A binder for this DinB-like domain-containing protein from Propionibacteriaceae had to suit a helical surface of mixed chemistry, where small nonpolar side chains and aromatic rings lie among acidic and basic ones. Nothing was measured at the bench: all structures were computed, and each outcome is a prediction based on the modelled interface.

Target sequence: MNAIDLMQDCFVRVSDTLPHLLDGLSGDDLLWRPGPKANPMAWLVWHISRCEDSELDALTDIPQAWGQGWQQKFALPYPPEDGGYGQTNEQVAAFNVSDPDLLLGYFYAASARAAKVLEQERAKDLDRIVDTNWNPPVKAGTRLVSVANDITQHLGALGYVRGLVETR

Starting design, a 77-residue minibinder: SDDDDEIDKLVIAAWRYAQKVAKAYYDAKISDDDVDEEELEKYKELIDKLFELIEKVEEDEEAYEELEELVEELENN

Structure prediction before any mutation:
Amino acid sequence: MNAIDLMQDCFVRVSDTLPHLLDGLSGDDLLWRPGPKANPMAWLVWHISRCEDSELDALTDIPQAWGQGWQQKFALPYPPEDGGYGQTNEQVAAFNVSDPDLLLGYFYAASARAAKVLEQERAKDLDRIVDTNWNPPVKAGTRLVSVANDITQHLGALGYVRGLVETR
Amino acid sequence: SDDDDEIDKLVIAAWRYAQKVAKAYYDAKISDDDVDEEELEKYKELIDKLFELIEKVEEDEEAYEELEELVEELENN
């Protein structure tokens, strides 16, 4: 098992788990916020997908799924490039996509792109620099770990909010 | 429109099966000493085909019909 196999395992755990966390929930359930500063499940699914989609952009020429029709389908009241990072409570409250098929459709597209990116990385040097906007500059392997960690953390939050929805 | 709704449903199903194929690829890859390279290549080709057809589906009736047939095959297997 090499480094790419390990990364694939991490990404597969997210893509295999996330859809089931939405099972049986209504759109009202998905938009429900546990508190005034908490993110609803629908926002978390979108944010996970945006992180997985946008953060791998430095490693590949495959266009982000978001720009391949999904941004228009979501029609969010956000700038086109917004992925939710650092949003205000008012911005989170404005998130209005509650259709689980739409949320999961984008997630599946972003996950499929990620799977292709990971397989392409098998033939590349993971020590190569892929992002110079940071200090130190970001290596390909470091970016892969960062993405896996980011989507996994938000998957944990999604699961926790699911539990709160069920007991509210 | 109803036609746009049917295309959207097909695309969502196609991406759902792309996820299932990606998982099958991973499961086959971690099966140790008996890795079937022909099976792995088949899964890669399926994912590539899904990307191609989804890209064309809104503008190409032949691509729509081919994608519908492919998704139906994946659903039955």
């Amino acid at each position: 098992m090499n480094a790419i196999d390990l990364m694939q395992d991490c990404f597969v755990r997210v893509s295999d788990t996330l859809p089931h966390l939405l099972d049986g929930l209504s759109g009202d359930d998905l938009l429900w916020r546990p508190g005034p500063k908490a993110n609803p499940m629908a926002w978390l699914v979108w944010h996970i997908s945006r992180c997985e989609d946008s953060e791998l952009d430095a490693l590949t020429d495959i266009p982000q799924a978001w720009g391949q029709g999904w941004q228009q389908k979501f029609a969010l009241p956000y700038p086109p490039e917004d992925g939710g990072y650092g949003q205000t409570n008012e911005q989170v409250a404005a998130f209005n996509v509650s259709d689980p098929d739409l949320l999961l459709g984008y997630f599946y597209a972003a996950s499929a792109r990620a799977a292709k990116v990971l397989e392409q990385e098998r033939a590349k040097d993971l020590d190569r620099i892929v992002d110079t906007n940071w200090n130190p500059p970001v290596k390909a392997g470091t970016r892969l770990v960062s993405v896996a960690n980011d989507i996994t953390q938000h998957l944990g939050a999604l699961g926790y909010v699911r539990g709160l929805v069920e007991t509210r | 429109s109803d036609d746009d709704d049917e295309i959207d449903k097909l695309v969502i199903a196609a991406w759902r099966y792309a996820q299932k194929v990606a998982k099958a690829y991973y499961d086959a890859k971690i099966s140790d000493d008996d890795v079937d390279e022909e099976e792995l290549e088949k899964y890669k080709e399926l994912i590539d085909k899904l990307f191609e057809l989804i890209e064309k589906v809104e503008e190409d009736e032949e691509a729509y019909e081919e994608l519908e047939e492919l998704v139906e095959e994946l659903e039955n297997n």

Each mutant was made from, and compared with, the current lead, which at first was the starting design.

The first mutant was Arg16Ile + Lys29Tyr. In the binder's first helix, Arg16 had rested on the target's Tyr108, and Lys29 had sat near the like-charged target Arg122. It ranked far worse, and no reliable bound arrangement emerged. Trading two flexible, charged side chains for hydrophobic ones may have suited these sites poorly, but their effects could not be separated.

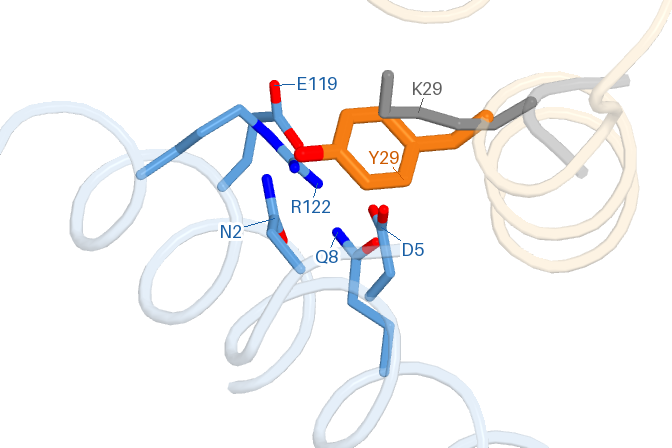
Lys29Tyr overlaid on the earlier pose near target Asp5, Gln8 and Arg122, with the old side chain gray, the new one orange and target residues blue. These views use one predicted model apiece and draw its polar contacts as dashes; the text follows the consensus of the predictions, so the two can differ.

Asp8Thr + Arg16Lys changed a first-helix aspartate that had formed a salt bridge with target Lys73, along with the arginine on target Tyr108. The pair ranked better and became the current lead. Thr8 still lay against Lys73, Lys16 kept the Tyr108 contact, and binder Gln19 gained a hydrogen bond to target Ser15, while binder Ile47 lost touch with target Lys116. The salt bridge was apparently dispensable, perhaps because exposed charges are already well solvated by water.

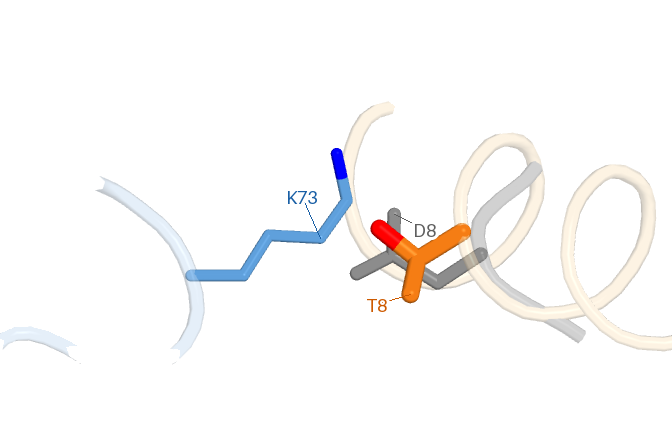
Asp8Thr beside target Lys73.

Next came Gln19Arg + Lys29Leu. Gln19, midway along the first helix, had touched target Ser15 and Tyr108, and Lys29 had leaned on target Arg122. This mutant ranked worse. Arg19 reached the target's Ser15 backbone and Pro19 and formed a salt bridge with its Asp16, whereas Leu29 only grazed target Asp5, Gln8 and Arg122. Leucine may have been a poor partner for such polar neighbors, or arginine too bulky despite its new contacts.

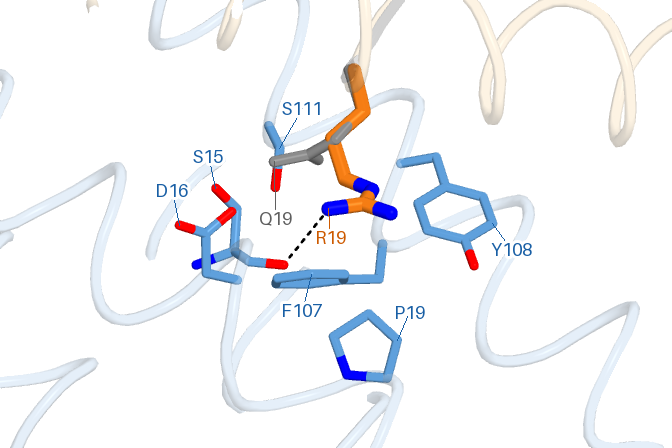
Gln19Arg among target Ser15, Asp16, Pro19 and Tyr108.

Lys16Leu + Gln19Glu altered two residues that had both touched target Tyr108, with Gln19 also hydrogen-bonded to target Ser15. The result ranked worse. Leu16 stayed on the ring, and Glu19 hydrogen-bonded to target Ser15 and Ser111. The contacts offered no clear explanation, though the edits together made the binder more negative near the target's Asp16.

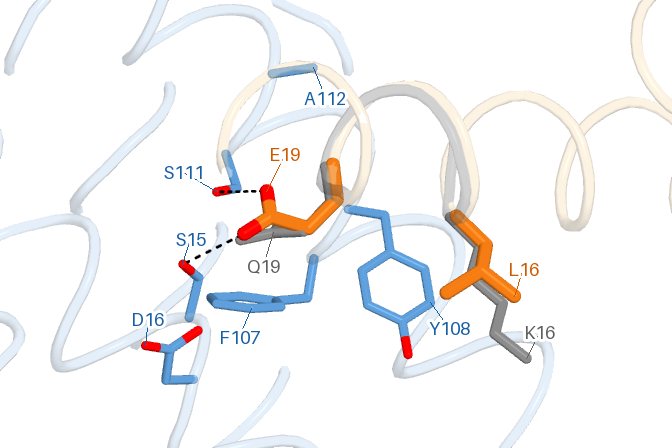
Gln19Glu and Lys16Leu with target Ser15, Asp16, Tyr108 and Ser111.

Phe51Glu replaced a ring in the second helix that had covered target Ala112, Arg113 and Lys116. It ranked far worse, leaving no dependable pose. Although two of those target residues are basic, the phenylalanine had probably been using their hydrocarbon stems and the alanine as a nonpolar bed, which a carboxylate would suit badly.

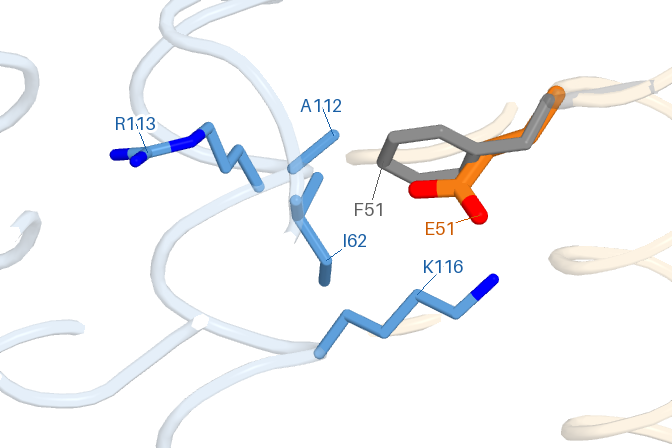
Phe51Glu overlaid on the earlier pose beside target Ala112, Arg113 and Lys116.

In Tyr25Asp + Tyr26Gln, both edits fell late in the first helix. Tyr25 had hydrogen-bonded to target Glu119, and Tyr26 had lain across target Gln8, Asp9 and Val12, hydrogen-bonding to Asp9. The mutant ranked far worse. Asp25 found no lasting partner, and binder Lys29 slipped off target Arg122. Gln26 kept the old neighbors and hydrogen-bonded to the backbone of target Asp5. A short acid facing Glu119 was a plausible culprit, though it was not tested alone.

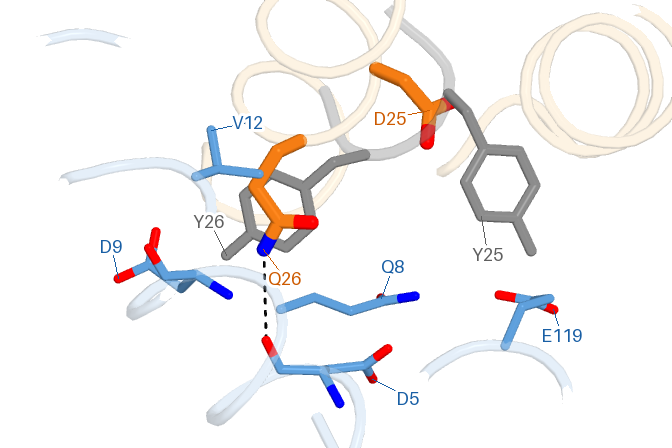
Tyr26Gln and Tyr25Asp with target Asp5, Gln8, Asp9, Val12 and Glu119.

Lys29Arg kept the positive charge on the residue lying against target Arg122. It ranked better and was carried forward. Arg29 remained on Arg122 and added a salt bridge to target Asp5. Its longer reach and flat guanidinium group probably let it engage the acid while tolerating the neighboring arginine.

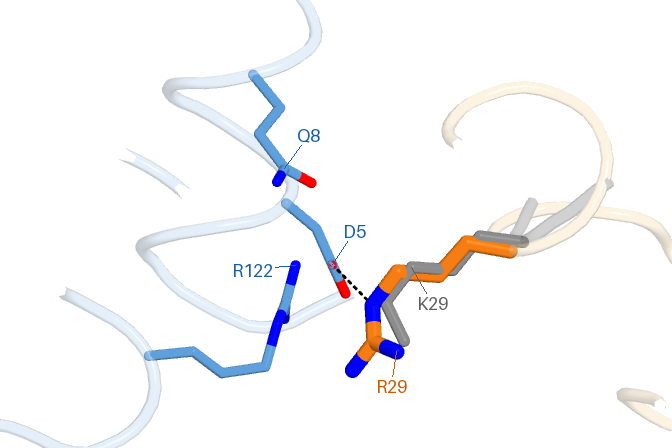
Lys29Arg with target Asp5, Gln8 and Arg122.

Ala22Leu + Glu58Lys involved two marginal contacts: Ala22, in the first helix, had skimmed target Ala115, and Glu58, in a loop, had skimmed target Lys73. This combination ranked far worse. Leu22 pressed against target Ala112 and Ala115, Lys58 brushed target Gln68, and binder Ile30 picked up target Met1. Leucine may have crowded a close approach between helices, or the charge reversal may have been unfavorable near Lys73.

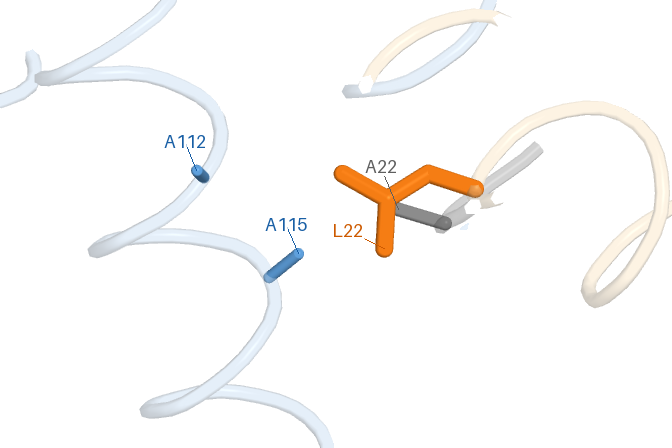
Ala22Leu facing target Ala112 and Ala115.

Val11Lys + Arg29Lys changed a first-helix valine at the edge of target Trp70 and the arginine paired with target Asp5. It ranked far worse, with no trustworthy placement on the target. An earlier lead had held its pose with Lys29 and differed from this mutant only at position 11, which implicated Lys11. A charge there may have disturbed the nonpolar surroundings of Trp70 or the binder's own fold.

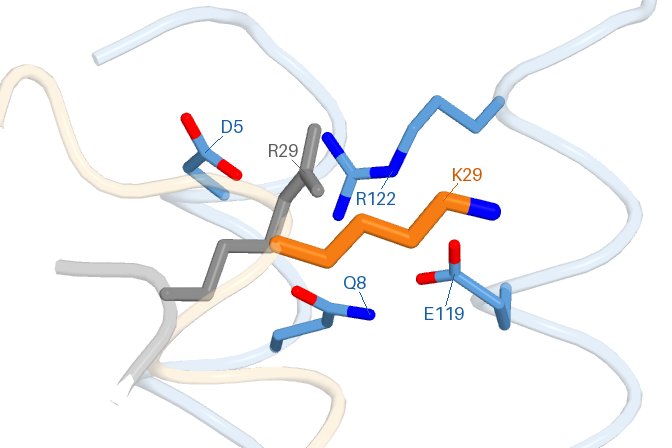
Arg29Lys overlaid on the earlier pose near target Asp5, Gln8 and Arg122.

Ile12Met + Phe51Tyr made one edit in each of the first two helices. Ile12 had sat on target Trp70, Asp101 and Gly105, and Phe51 on target Ala112, Arg113 and Lys116. The ranking was far worse. Met12 kept its neighbors, but Tyr51 left its patch and made only glancing contact with target Ile62 and Pro63. That shift suggested the site could not accommodate an added hydroxyl, although methionine may have contributed.

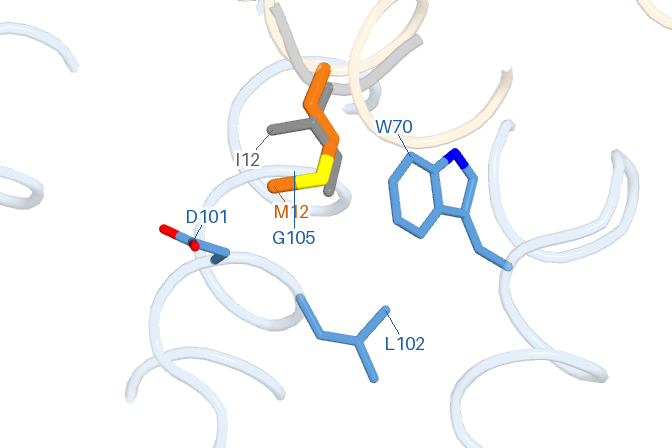
Ile12Met among target Trp70, Asp101, Leu102 and Gly105.

Gln19Glu was then tried alone, at the residue touching target Ser15 and Tyr108. The ranking was about unchanged, and the current lead stayed. Glu19 kept both contacts and the hydrogen bond to Ser15, as its similar shape would allow. This pointed toward Leu16 in the earlier Lys16Leu + Gln19Glu loss, with the caveat that the lead had since acquired Arg29.

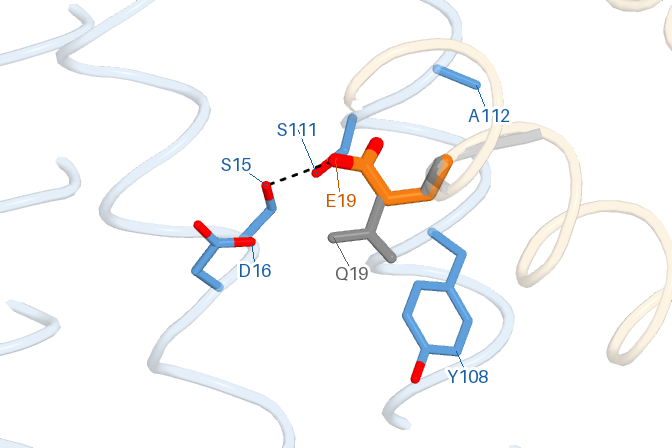
Gln19Glu beside target Ser15, Asp16 and Tyr108.

Trp15Arg + Gln19Val replaced a first-helix tryptophan spread over target Tyr108, Ala109 and Ala112, and the glutamine bonded to target Ser15. The mutant ranked far worse. The binder adopted a different pose, with Arg15 salt-bridged to target Asp99 and Val19 against target Asp101, Leu104 and Tyr108. Losing a broad ring and a hydrogen bond together probably removed much of what had held the helix in register.

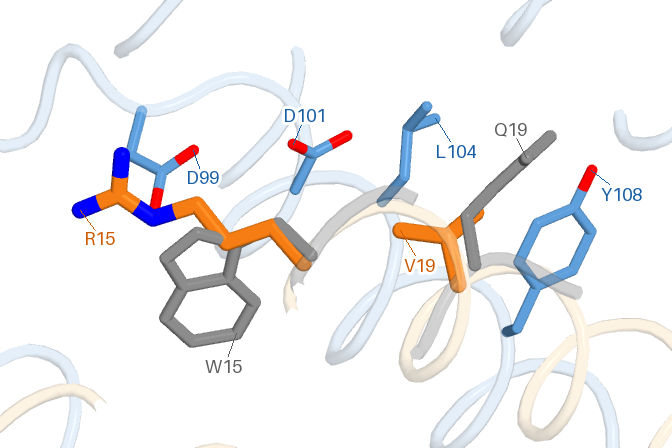
Gln19Val and Trp15Arg near target Asp99, Asp101, Leu104 and Tyr108, with the old binder overlaid on the new pose.

Gln19Asn + Tyr26Val shortened the glutamine on target Ser15 and Tyr108 and the tyrosine on target Gln8, Asp9 and Val12. It ranked better, and both edits entered the current lead. Asn19 hydrogen-bonded to target Ser111 and the Tyr108 backbone. Val26 kept the tyrosine's neighbors without its hydrogen bond, and binder Ile30 settled on target Met1. Smaller side chains may have let the helix seat more closely, but neither edit could be credited alone.

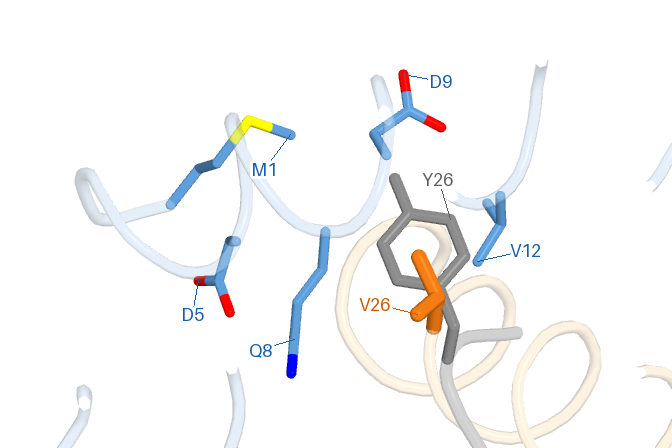
Tyr26Val with target Met1, Gln8, Asp9 and Val12.

Tyr25Arg exchanged the ring that had touched and hydrogen-bonded to target Glu119. This one ranked worse. Arg25 formed a salt bridge with Glu119, but binder Lys44, in the second helix, lost its own. The arginine seemed to compete for an acid that already had a partner, whereas neutral tyrosine could share it.

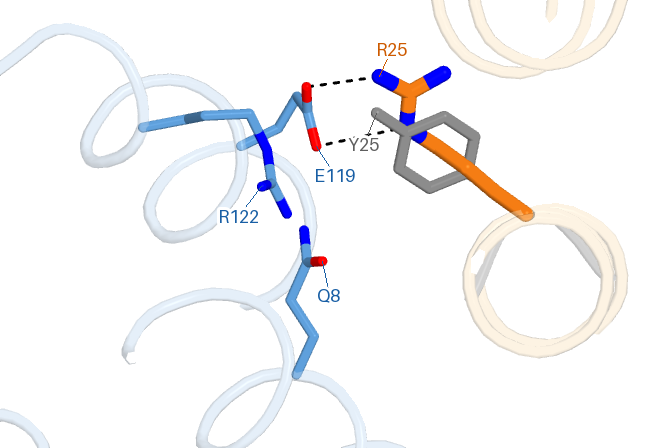
Tyr25Arg near target Gln8, Glu119 and Arg122.

Thr8Glu + Trp15Tyr changed the threonine against target Lys73 and the tryptophan over target Tyr108, Ala109 and Ala112. It ranked about level with the current lead and was not adopted. Glu8 formed a salt bridge with Lys73, while Tyr15 touched target Trp70, Tyr108 and Ala109. Binder Asn19 moved from Tyr108 toward target Ser111 and Ala112, binder Ile12 left target Asp101, and binder Asp27 came near the like-charged target Asp9. Another aromatic ring appeared acceptable at position 15, although gains and losses may have cancelled.

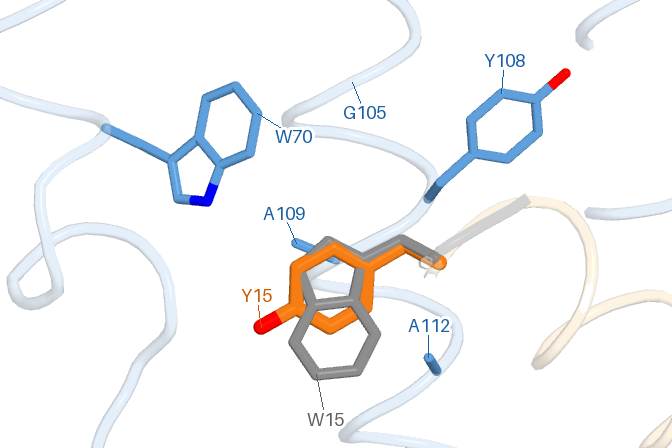
Trp15Tyr with target Trp70, Tyr108, Ala109 and Ala112.

The best design overall carried Asp8Thr + Arg16Lys + Gln19Asn + Tyr26Val + Lys29Arg. It ranked far better than the start, and its interface was predicted with confidence.

Final design: SDDDDEITKLVIAAWKYANKVAKAYVDARISDDDVDEEELEKYKELIDKLFELIEKVEEDEEAYEELEELVEELENN

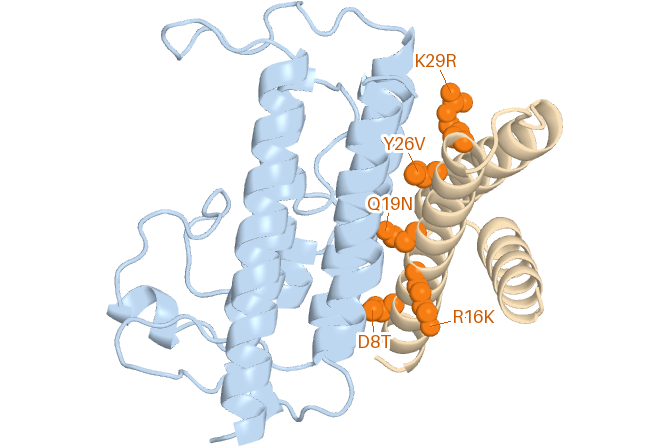
The final complex, with the target pale blue, the binder pale orange and side chains that differ from the start as orange spheres.

The predictions favored a nonpolar center: phenylalanine at binder position 51 over target Ala112, Arg113 and Lys116, an aromatic ring at 15 over target Tyr108 and Ala109, and Ile12 retained near target Trp70 and Gly105. Around it, they favored arginine at 29 for target Asp5, and Tyr25 sharing target Glu119 with binder Lys44. Binder Asp48 also paired with target Lys116, though it was never varied. Compact Asn19 and Val26 were favored as a pair, as were Thr8 and Lys16.

The clearest things to avoid, by these predictions, were an acid at binder position 51, lysine at 11 and a competing arginine at 25. Tyrosine at 51, arginine at 15, aspartate at 25, leucine at 22 and hydrophobic residues at 16 or 29 were suspect, but appeared only in paired edits. Extra salt bridges were no guarantee of a better ranking, and the modelled interface favored keeping the central packing and existing polar partners intact.